# Antibody substitutions against an AlpA family phage regulatory protein

Target, a bacterial AlpA family phage regulatory protein: MRILSKRQVKELVLYSPQHIARLEKAGQFPKRVQLGPSRVGWVEDEALDWLQKRLEARDEPVRHS

Starting antibody Fv, each chain numbered sequentially: VH: EVQLVQSGAEVKKPGESLKISCKGSGYTFTIILIGWVRQMPGKGLEWMGIINIEEGGSRYSPSFQGQVTISADKSITTAYLQWSSLKASDTAMYYCARVPPKKKPRQNHWGQGTLVTVSS VL: DIVMTQTPLSSPVTLGQPASISCRSSQSLVNASGRKYLYWLQQRPGQPPRLLIYEASKLASGVPDRFSGSGAGTDFTLKISRVEAEDVGVYYCMQDYLLRTTFGGGTKVEIK

Predicted complex (target, then binder):
Amino acid sequence: MRILSKRQVKELVLYSPQHIARLEKAGQFPKRVQLGPSRVGWVEDEALDWLQKRLEARDEPVRHS
Amino acid sequence: EVQLVQSGAEVKKPGESLKISCKGSGYTFTIILIGWVRQMPGKGLEWMGIINIEEGGSRYSPSFQGQVTISADKSITTAYLQWSSLKASDTAMYYCARVPPKKKPRQNHWGQGTLVTVSS
Amino acid sequence: DIVMTQTPLSSPVTLGQPASISCRSSQSLVNASGRKYLYWLQQRPGQPPRLLIYEASKLASGVPDRFSGSGAGTDFTLKISRVEAEDVGVYYCMQDYLLRTTFGGGTKVEIK
């Protein structure tokens, strides 16, 4: 299990840190992992899964049109 | 279906600037991530970089960092590839490609290409 | 960066005979959940690349079943069971692990 820094998460998902922060406050981004008293990170597979689900949700066709 | 339509061929001189485009269109609006690919005459494919059209954030392959600018205008679902000062070695075919979602990468997601010719 | 090594560079094939193309990656392209970040592209003469195979072995839409992909880890193979004239072109393997895409050097398939 690989843990990503804030910079690495931004590079992986290509969302701004400000947008990621908004998504976190809304409960719409993977939860942080506490690595130490003032260090946090994100699980790589969770960030990838989140991004893929976001892409898939936008890919779903609208039925009953 | 989703289509990526690129701007037309360009003939330029060294030192000139250029901005080419890749516009997404189709019945389902699902394009978030676009990559740019260079193919020099008679050569293979080279990944140049990627952009998130929703946010405008980009990442470059190391050999292209500082050589080009990748940008986007999300209001028209368009990604751009831009040179401030073209060189003869920039002569190539340039493709854009949609980064496929995990579950549904079944469709072709490449633009038709933009030929850029830079000659003195 | 993940290096993709593709062999052969050129594959002249008699019409109706099989072709086999190999791709080796410098790192595993299979994650713990079994997802394979390996793709095969076809580029016919004068055309843009098109997706043939995703997840190493799954056919893209509209791709005939004479194309097949296999492999795991670092070794992957594209096969054409019976080469047709329309299969002439250059084939690339591609990986997109962590969205850090790289390509193999390409294999030219041609009719001899």

Every structure and outcome here is computed, and none has been confirmed by experiment.

## The heavy loops and their light-chain neighbours

Q: Rank heavy F29Y/P101Y against the starting design: which binds the target more strongly?

A: The variant is predicted to be stronger and becomes the reference, the best design so far, on which the next trial builds. Heavy P101 rests against target L55 and D59, whereas the tyrosine lies against E56 and D59 and hydrogen-bonds to D59. Heavy position 29 only grazes the target either way. The new bond plausibly helps, although neither substitution is tested alone.

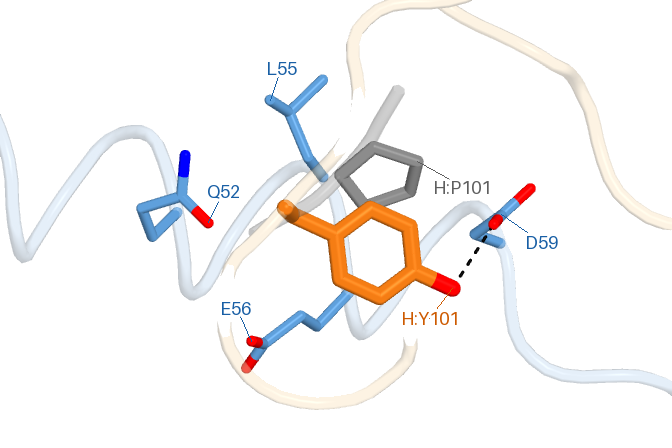
Heavy P101Y beside target Q52, L55, E56 and D59, with the old side chain gray, the new one orange and target residues blue. In every panel, a dashed line is a polar contact in that particular model; a bond that most other predictions lack is treated as absent in the text.

Q: With heavy S58G/light R100Q, is binding tightened or loosened?

A: Loosened, by the prediction. In the reference, light R100 forms a salt bridge with target E11, and heavy S58 brushes target L14. The variant cannot be placed reliably, but neutral glutamine cannot keep that charge pair, which may explain the decline.

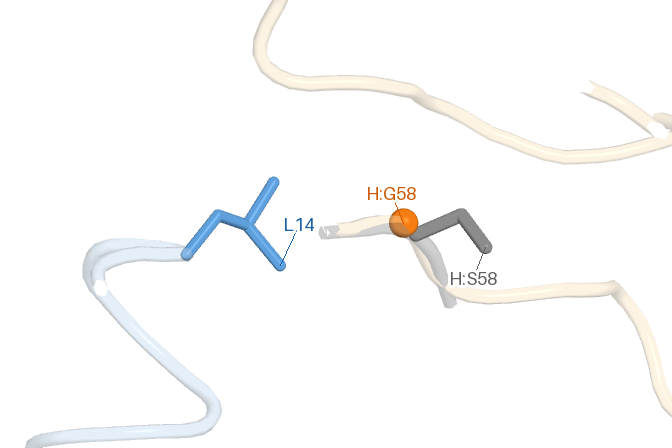
Heavy S58G beside target L14.

Q: How does heavy R98H/P100L affect recognition of the target?

A: Predicted recognition suffers. Heavy R98 pairs with target D59, while the shorter, mostly neutral histidine makes no lasting contact. Heavy position 100 merely trades a faint touch on target Q52 for one on D59. The lost salt bridge may matter, though heavy CDR-H2 also gives up contacts.

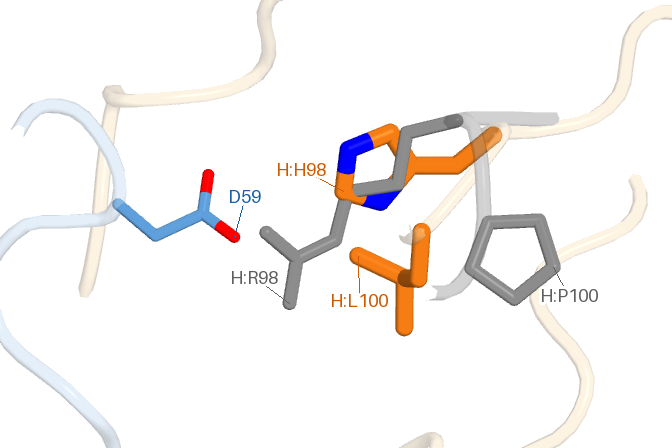
Heavy R98H/P100L beside target D59.

Q: Is binding enhanced by heavy Y101H/light S33Y?

A: No, it is predicted to diminish. Histidine at heavy 101 keeps the hydrogen bond to target D59 but no longer lies against E56. Light position 33 loses its slight contact with target D45, and neighbouring light-chain bonds to target D45 and R2 disappear. Either substitution could be responsible.

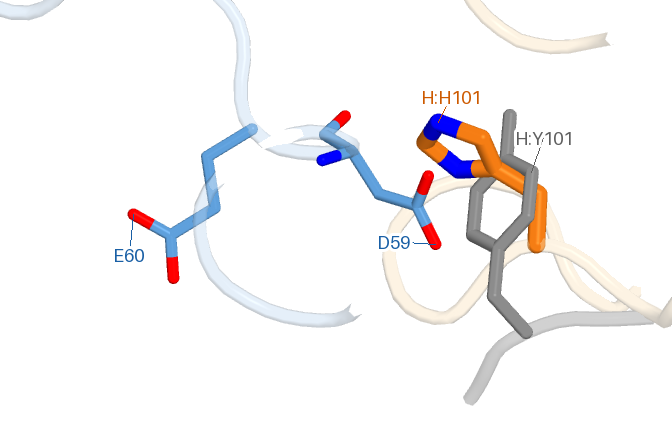
Heavy Y101H near target D59 and E60, with the old binder laid onto the new pose.

Q: Compared with the reference, does heavy E54D/light Y97Q improve binding?

A: No, predicted binding declines. Heavy E54 hydrogen-bonds to target Y15 and pairs with R58, while light Y97 hydrogen-bonds to target R2 and E44. Both replacements have less reach, but without a dependable model of the complex, the cause stays open.

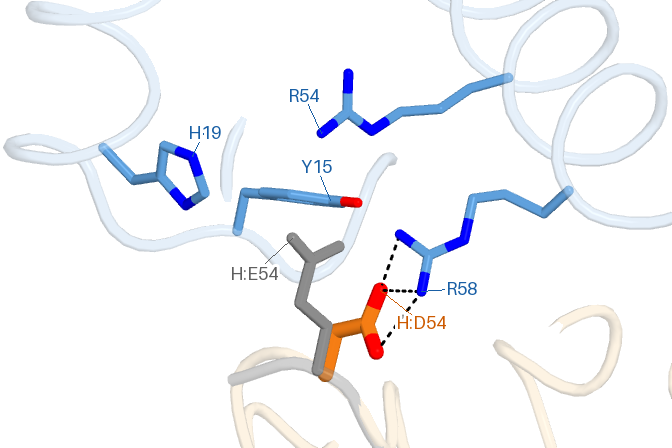
Heavy E54D with target Y15, H19, R54 and R58.

## Heavy CDR-H1 near target R58

Q: Rank heavy Y29S/K102P against the reference: which binds more strongly?

A: Neither; their predicted binding looks equivalent, and the reference stays. Heavy Y29 skims target R58, E60 and V62, whereas the serine bonds to R58 through its backbone. Proline, which has no backbone NH, replaces heavy K102's backbone bond to target Q52 with packing, and heavy K103 loses its bond to target E56. These gains and losses may cancel.

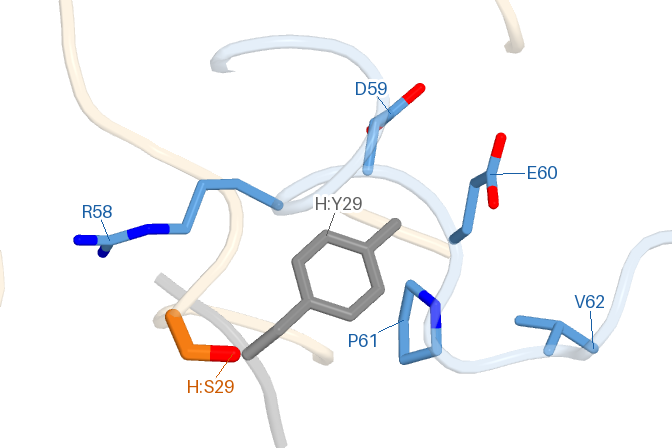
Heavy Y29S beside target R58, D59, E60, P61 and V62.

Q: With heavy Y29S/T30S, is binding tightened or loosened?

A: Loosened, in the model. Both original residues graze target R58, neither serine holds a contact, and heavy K103 again loses its bond to target E56. Since the previous trial shares heavy Y29S, either the threonine's methyl group matters here or heavy K102P compensates there.

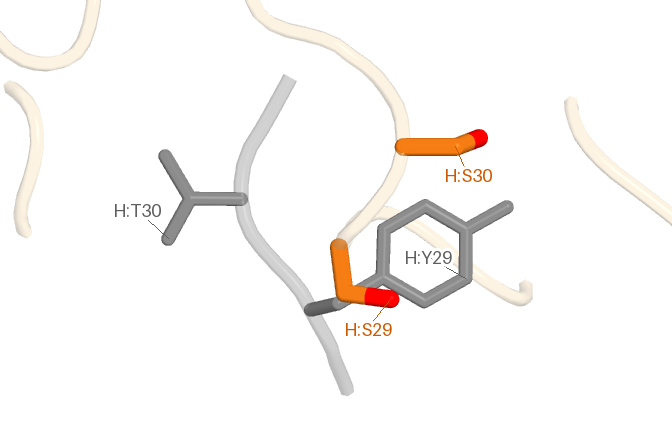
Heavy Y29S/T30S, with the old binder laid onto the new pose and no target residue near enough to draw.

## Heavy CDR-H2 around target Y15

Q: What does heavy E54G/light R35L do to recognition?

A: Recognition is predicted to suffer. Glycine has no side chain to replace heavy E54's contacts with target Y15 and R58, and neighbouring heavy E55 loses its bonds to target S16. Light position 35 also lets go of target Q52. New light-chain contacts with target D45 and L48 apparently do not compensate.

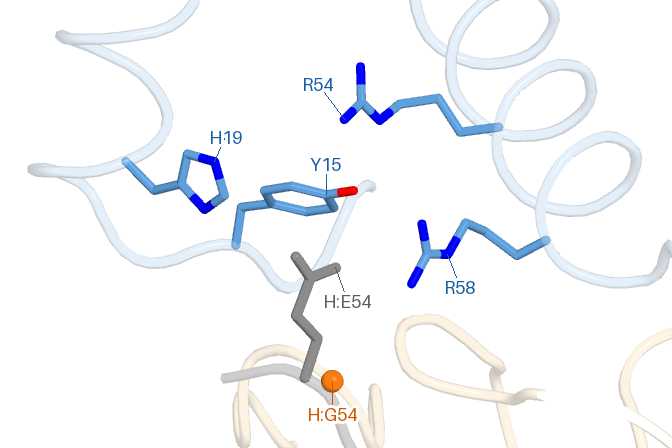
Heavy E54G with target Y15, H19, R54 and R58.

Q: Is binding enhanced by heavy E54D/V99P?

A: Yes, predicted binding is enhanced, and both substitutions enter the reference. Heavy D54 still meets and hydrogen-bonds to target Y15, which heavy N52 now also touches. Yet the salt bridges from heavy 54 to target R58 and from heavy R98 to target D59 vanish, as does heavy 99's slight contact with target L55.

The contacts do not readily explain the gain; proline may favourably stiffen the loop. Heavy E54D also occurs in the weaker pairing with light Y97Q, so its partner evidently matters.

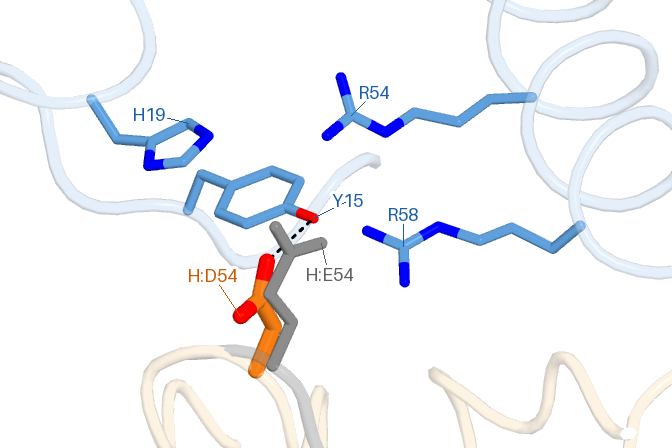
Heavy E54D beside target Y15, H19, R54 and R58.

Q: Compared with the reference, does heavy D54F/light Y37F improve binding?

A: No, modelled binding declines. Phenylalanine at heavy 54 cannot reproduce aspartate's hydrogen bond to target Y15 and finds no stable partner. Light F37 sits more firmly on target L48 than the tyrosine does, but light L98 loses target E44 and L48. These losses seem to outweigh new polar contacts from light CDR-L1.

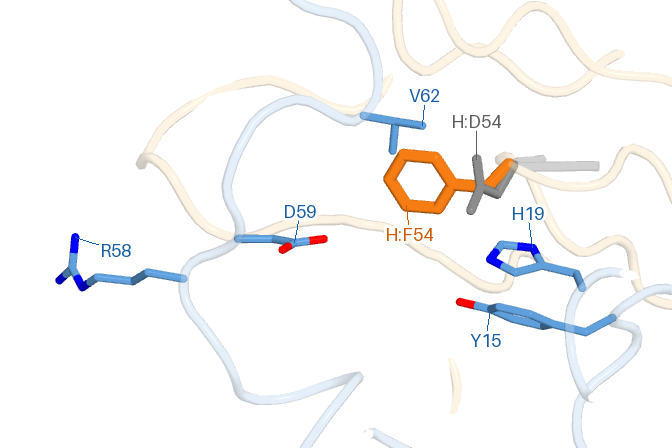
Heavy D54F with target Y15, H19, R58, D59 and V62.

Q: Rank heavy Y29Q/N52F against the reference: which binds more strongly?

A: The reference, by a large predicted margin. Heavy N52 hydrogen-bonds to the backbone of target V13 and L14 and nestles against L14 and Y15, while heavy Y29 has no consistent contact. The variant yields no trustworthy pose. Replacing a small backbone-binding amide with a bulky ring is the likelier cause.

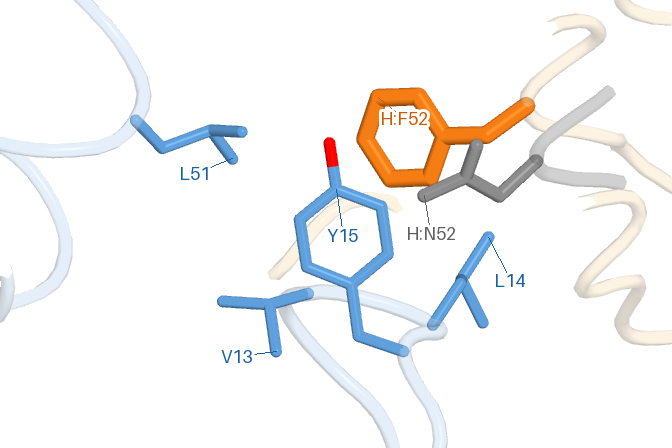
Heavy N52F with target V13, L14, Y15 and L51.

Q: With heavy E55N/R98N, is binding tightened or loosened?

A: Greatly loosened, according to the prediction. Heavy E55 lies against target Y15 and H19, hydrogen-bonds to S16 and H19, and pairs with R22. Heavy R98 now only skims target D59. The variant's placement is uncertain, but a shorter, neutral asparagine probably cannot sustain the glutamate's network.

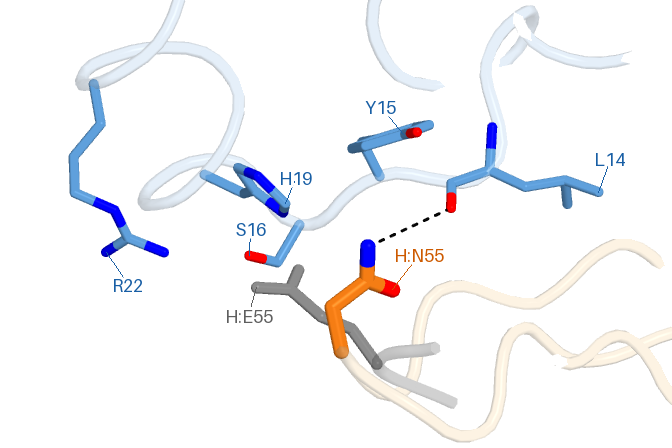
Heavy E55N with target L14, Y15, S16, H19 and R22.

## The target's leucine surface and the surrounding rim

Q: How does heavy G57M/light L98D affect recognition?

A: Predicted recognition suffers badly. Light L98 fits against target L12, E44 and L48, whereas aspartate hardly reaches the two leucines. A negative charge probably suits neither those nonpolar residues nor acidic target E44. Heavy 57 goes from grazing target L14 to contacting K10, L14, Y15 and S16, but heavy N52 and D54 each lose a hydrogen bond, so methionine may also do harm.

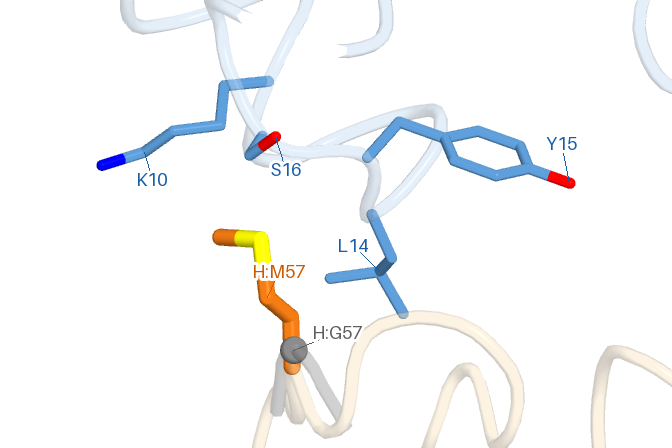
Heavy G57M with target K10, L14, Y15 and S16.

Q: Is binding enhanced by light R35S/L98F?

A: No, it is predicted to diminish sharply. Serine drops light R35's hydrogen bond to target Q52. Light F98 keeps target E44 but leaves L12 and L48 for L4, and the binder shifts position. The ring may fit poorly where leucine sits, although the lost bond could contribute.

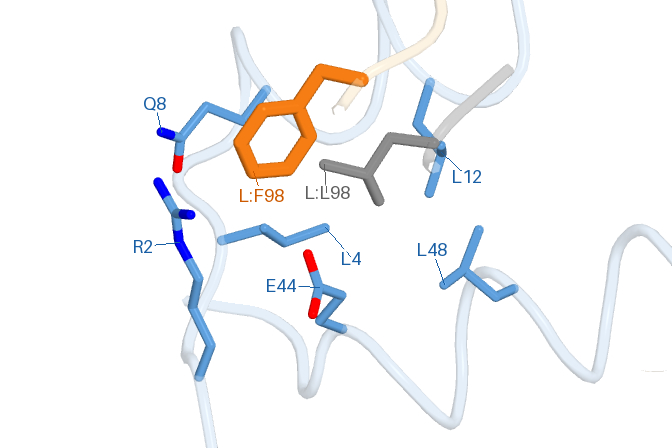
Light L98F with target R2, L4, Q8, L12, E44 and L48.

Q: Compared with the reference, does heavy Y29F/light A60V improve binding?

A: Yes, predicted binding improves, and both are carried forward. Heavy 29 returns to its starting phenylalanine and brushes target R58, where the tyrosine has no lasting contact. Light 60 holds no contact either way. Elsewhere, heavy T30 bonds to target R58, heavy R98 regains its salt bridge to target D59, and heavy Y101 meets target L48, suggesting an indirect benefit.

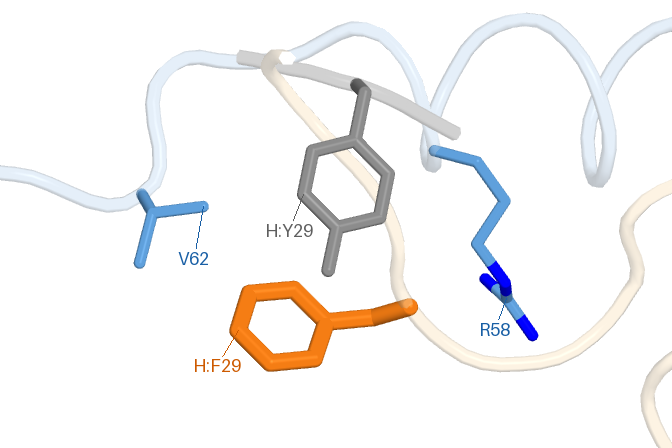
Heavy Y29F near target R58 and V62, with the old binder laid onto the new pose.

Q: Rank heavy D54Y/Y101I against the reference: which binds more strongly?

A: The reference is predicted to bind far more strongly. Tyrosine at heavy 54 abandons target Y15 and only grazes R58. Heavy Y101 by now spans target L48, L51 and L55; the smaller isoleucine keeps only L55, adding a backbone bond to target Q52. Both losses plausibly count, as may lost light-chain contacts.

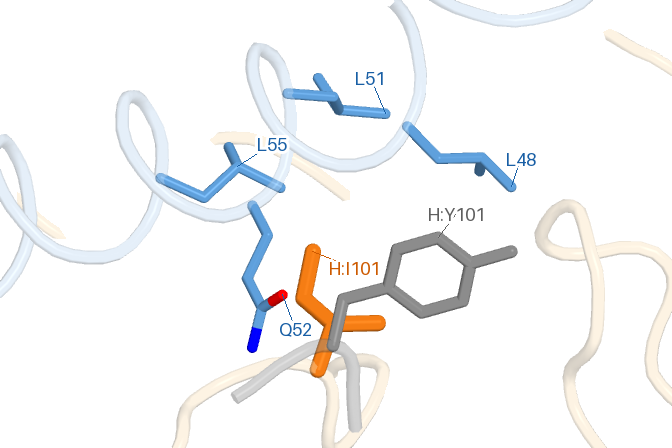
Heavy Y101I with target L48, L51, Q52 and L55.

## The whole interface

The best design carries heavy E54D/V99P/P101Y and light A60V. Its predicted binding is far better than the start's, and its interface is modelled with moderate confidence.

Its sequence: VH: EVQLVQSGAEVKKPGESLKISCKGSGYTFTIILIGWVRQMPGKGLEWMGIINIDEGGSRYSPSFQGQVTISADKSITTAYLQWSSLKASDTAMYYCARPPYKKKPRQNHWGQGTLVTVSS VL: DIVMTQTPLSSPVTLGQPASISCRSSQSLVNASGRKYLYWLQQRPGQPPRLLIYEASKLVSGVPDRFSGSGAGTDFTLKISRVEAEDVGVYYCMQDYLLRTTFGGGTKVEIK

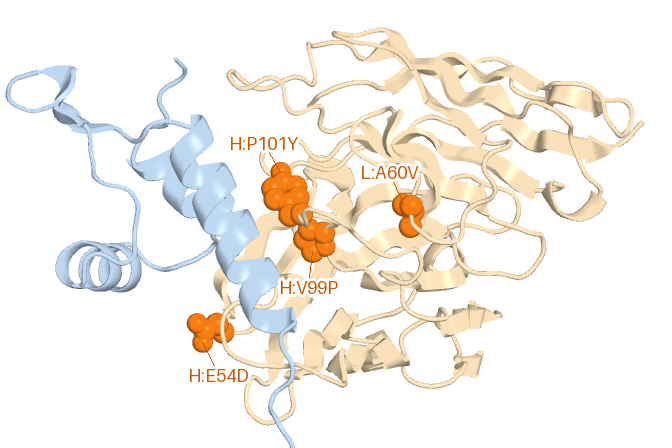
The whole final complex, with the target pale blue, the binder pale orange and side chains that differ from the start as orange spheres.

Because substitutions come in pairs, each position's preference is an inference. Around target V13 to H19, the predictions favor compact polar or acidic side chains: heavy N52 for the exposed backbone, heavy D54 for target Y15, and heavy E55 for target S16 and H19. On the target's leucines, they favor a broad aromatic ring at heavy 101 and leucine at light 98. At the edges, they favor heavy R98 opposite target D59, light R100 opposite target E11, and light Y97 bonding to target R2 and E44.

The predictions disfavor variants with aromatic rings at heavy 52 or 54, glycine at heavy 54, a short neutral residue at heavy 55, or an acid or bulky ring at light 98.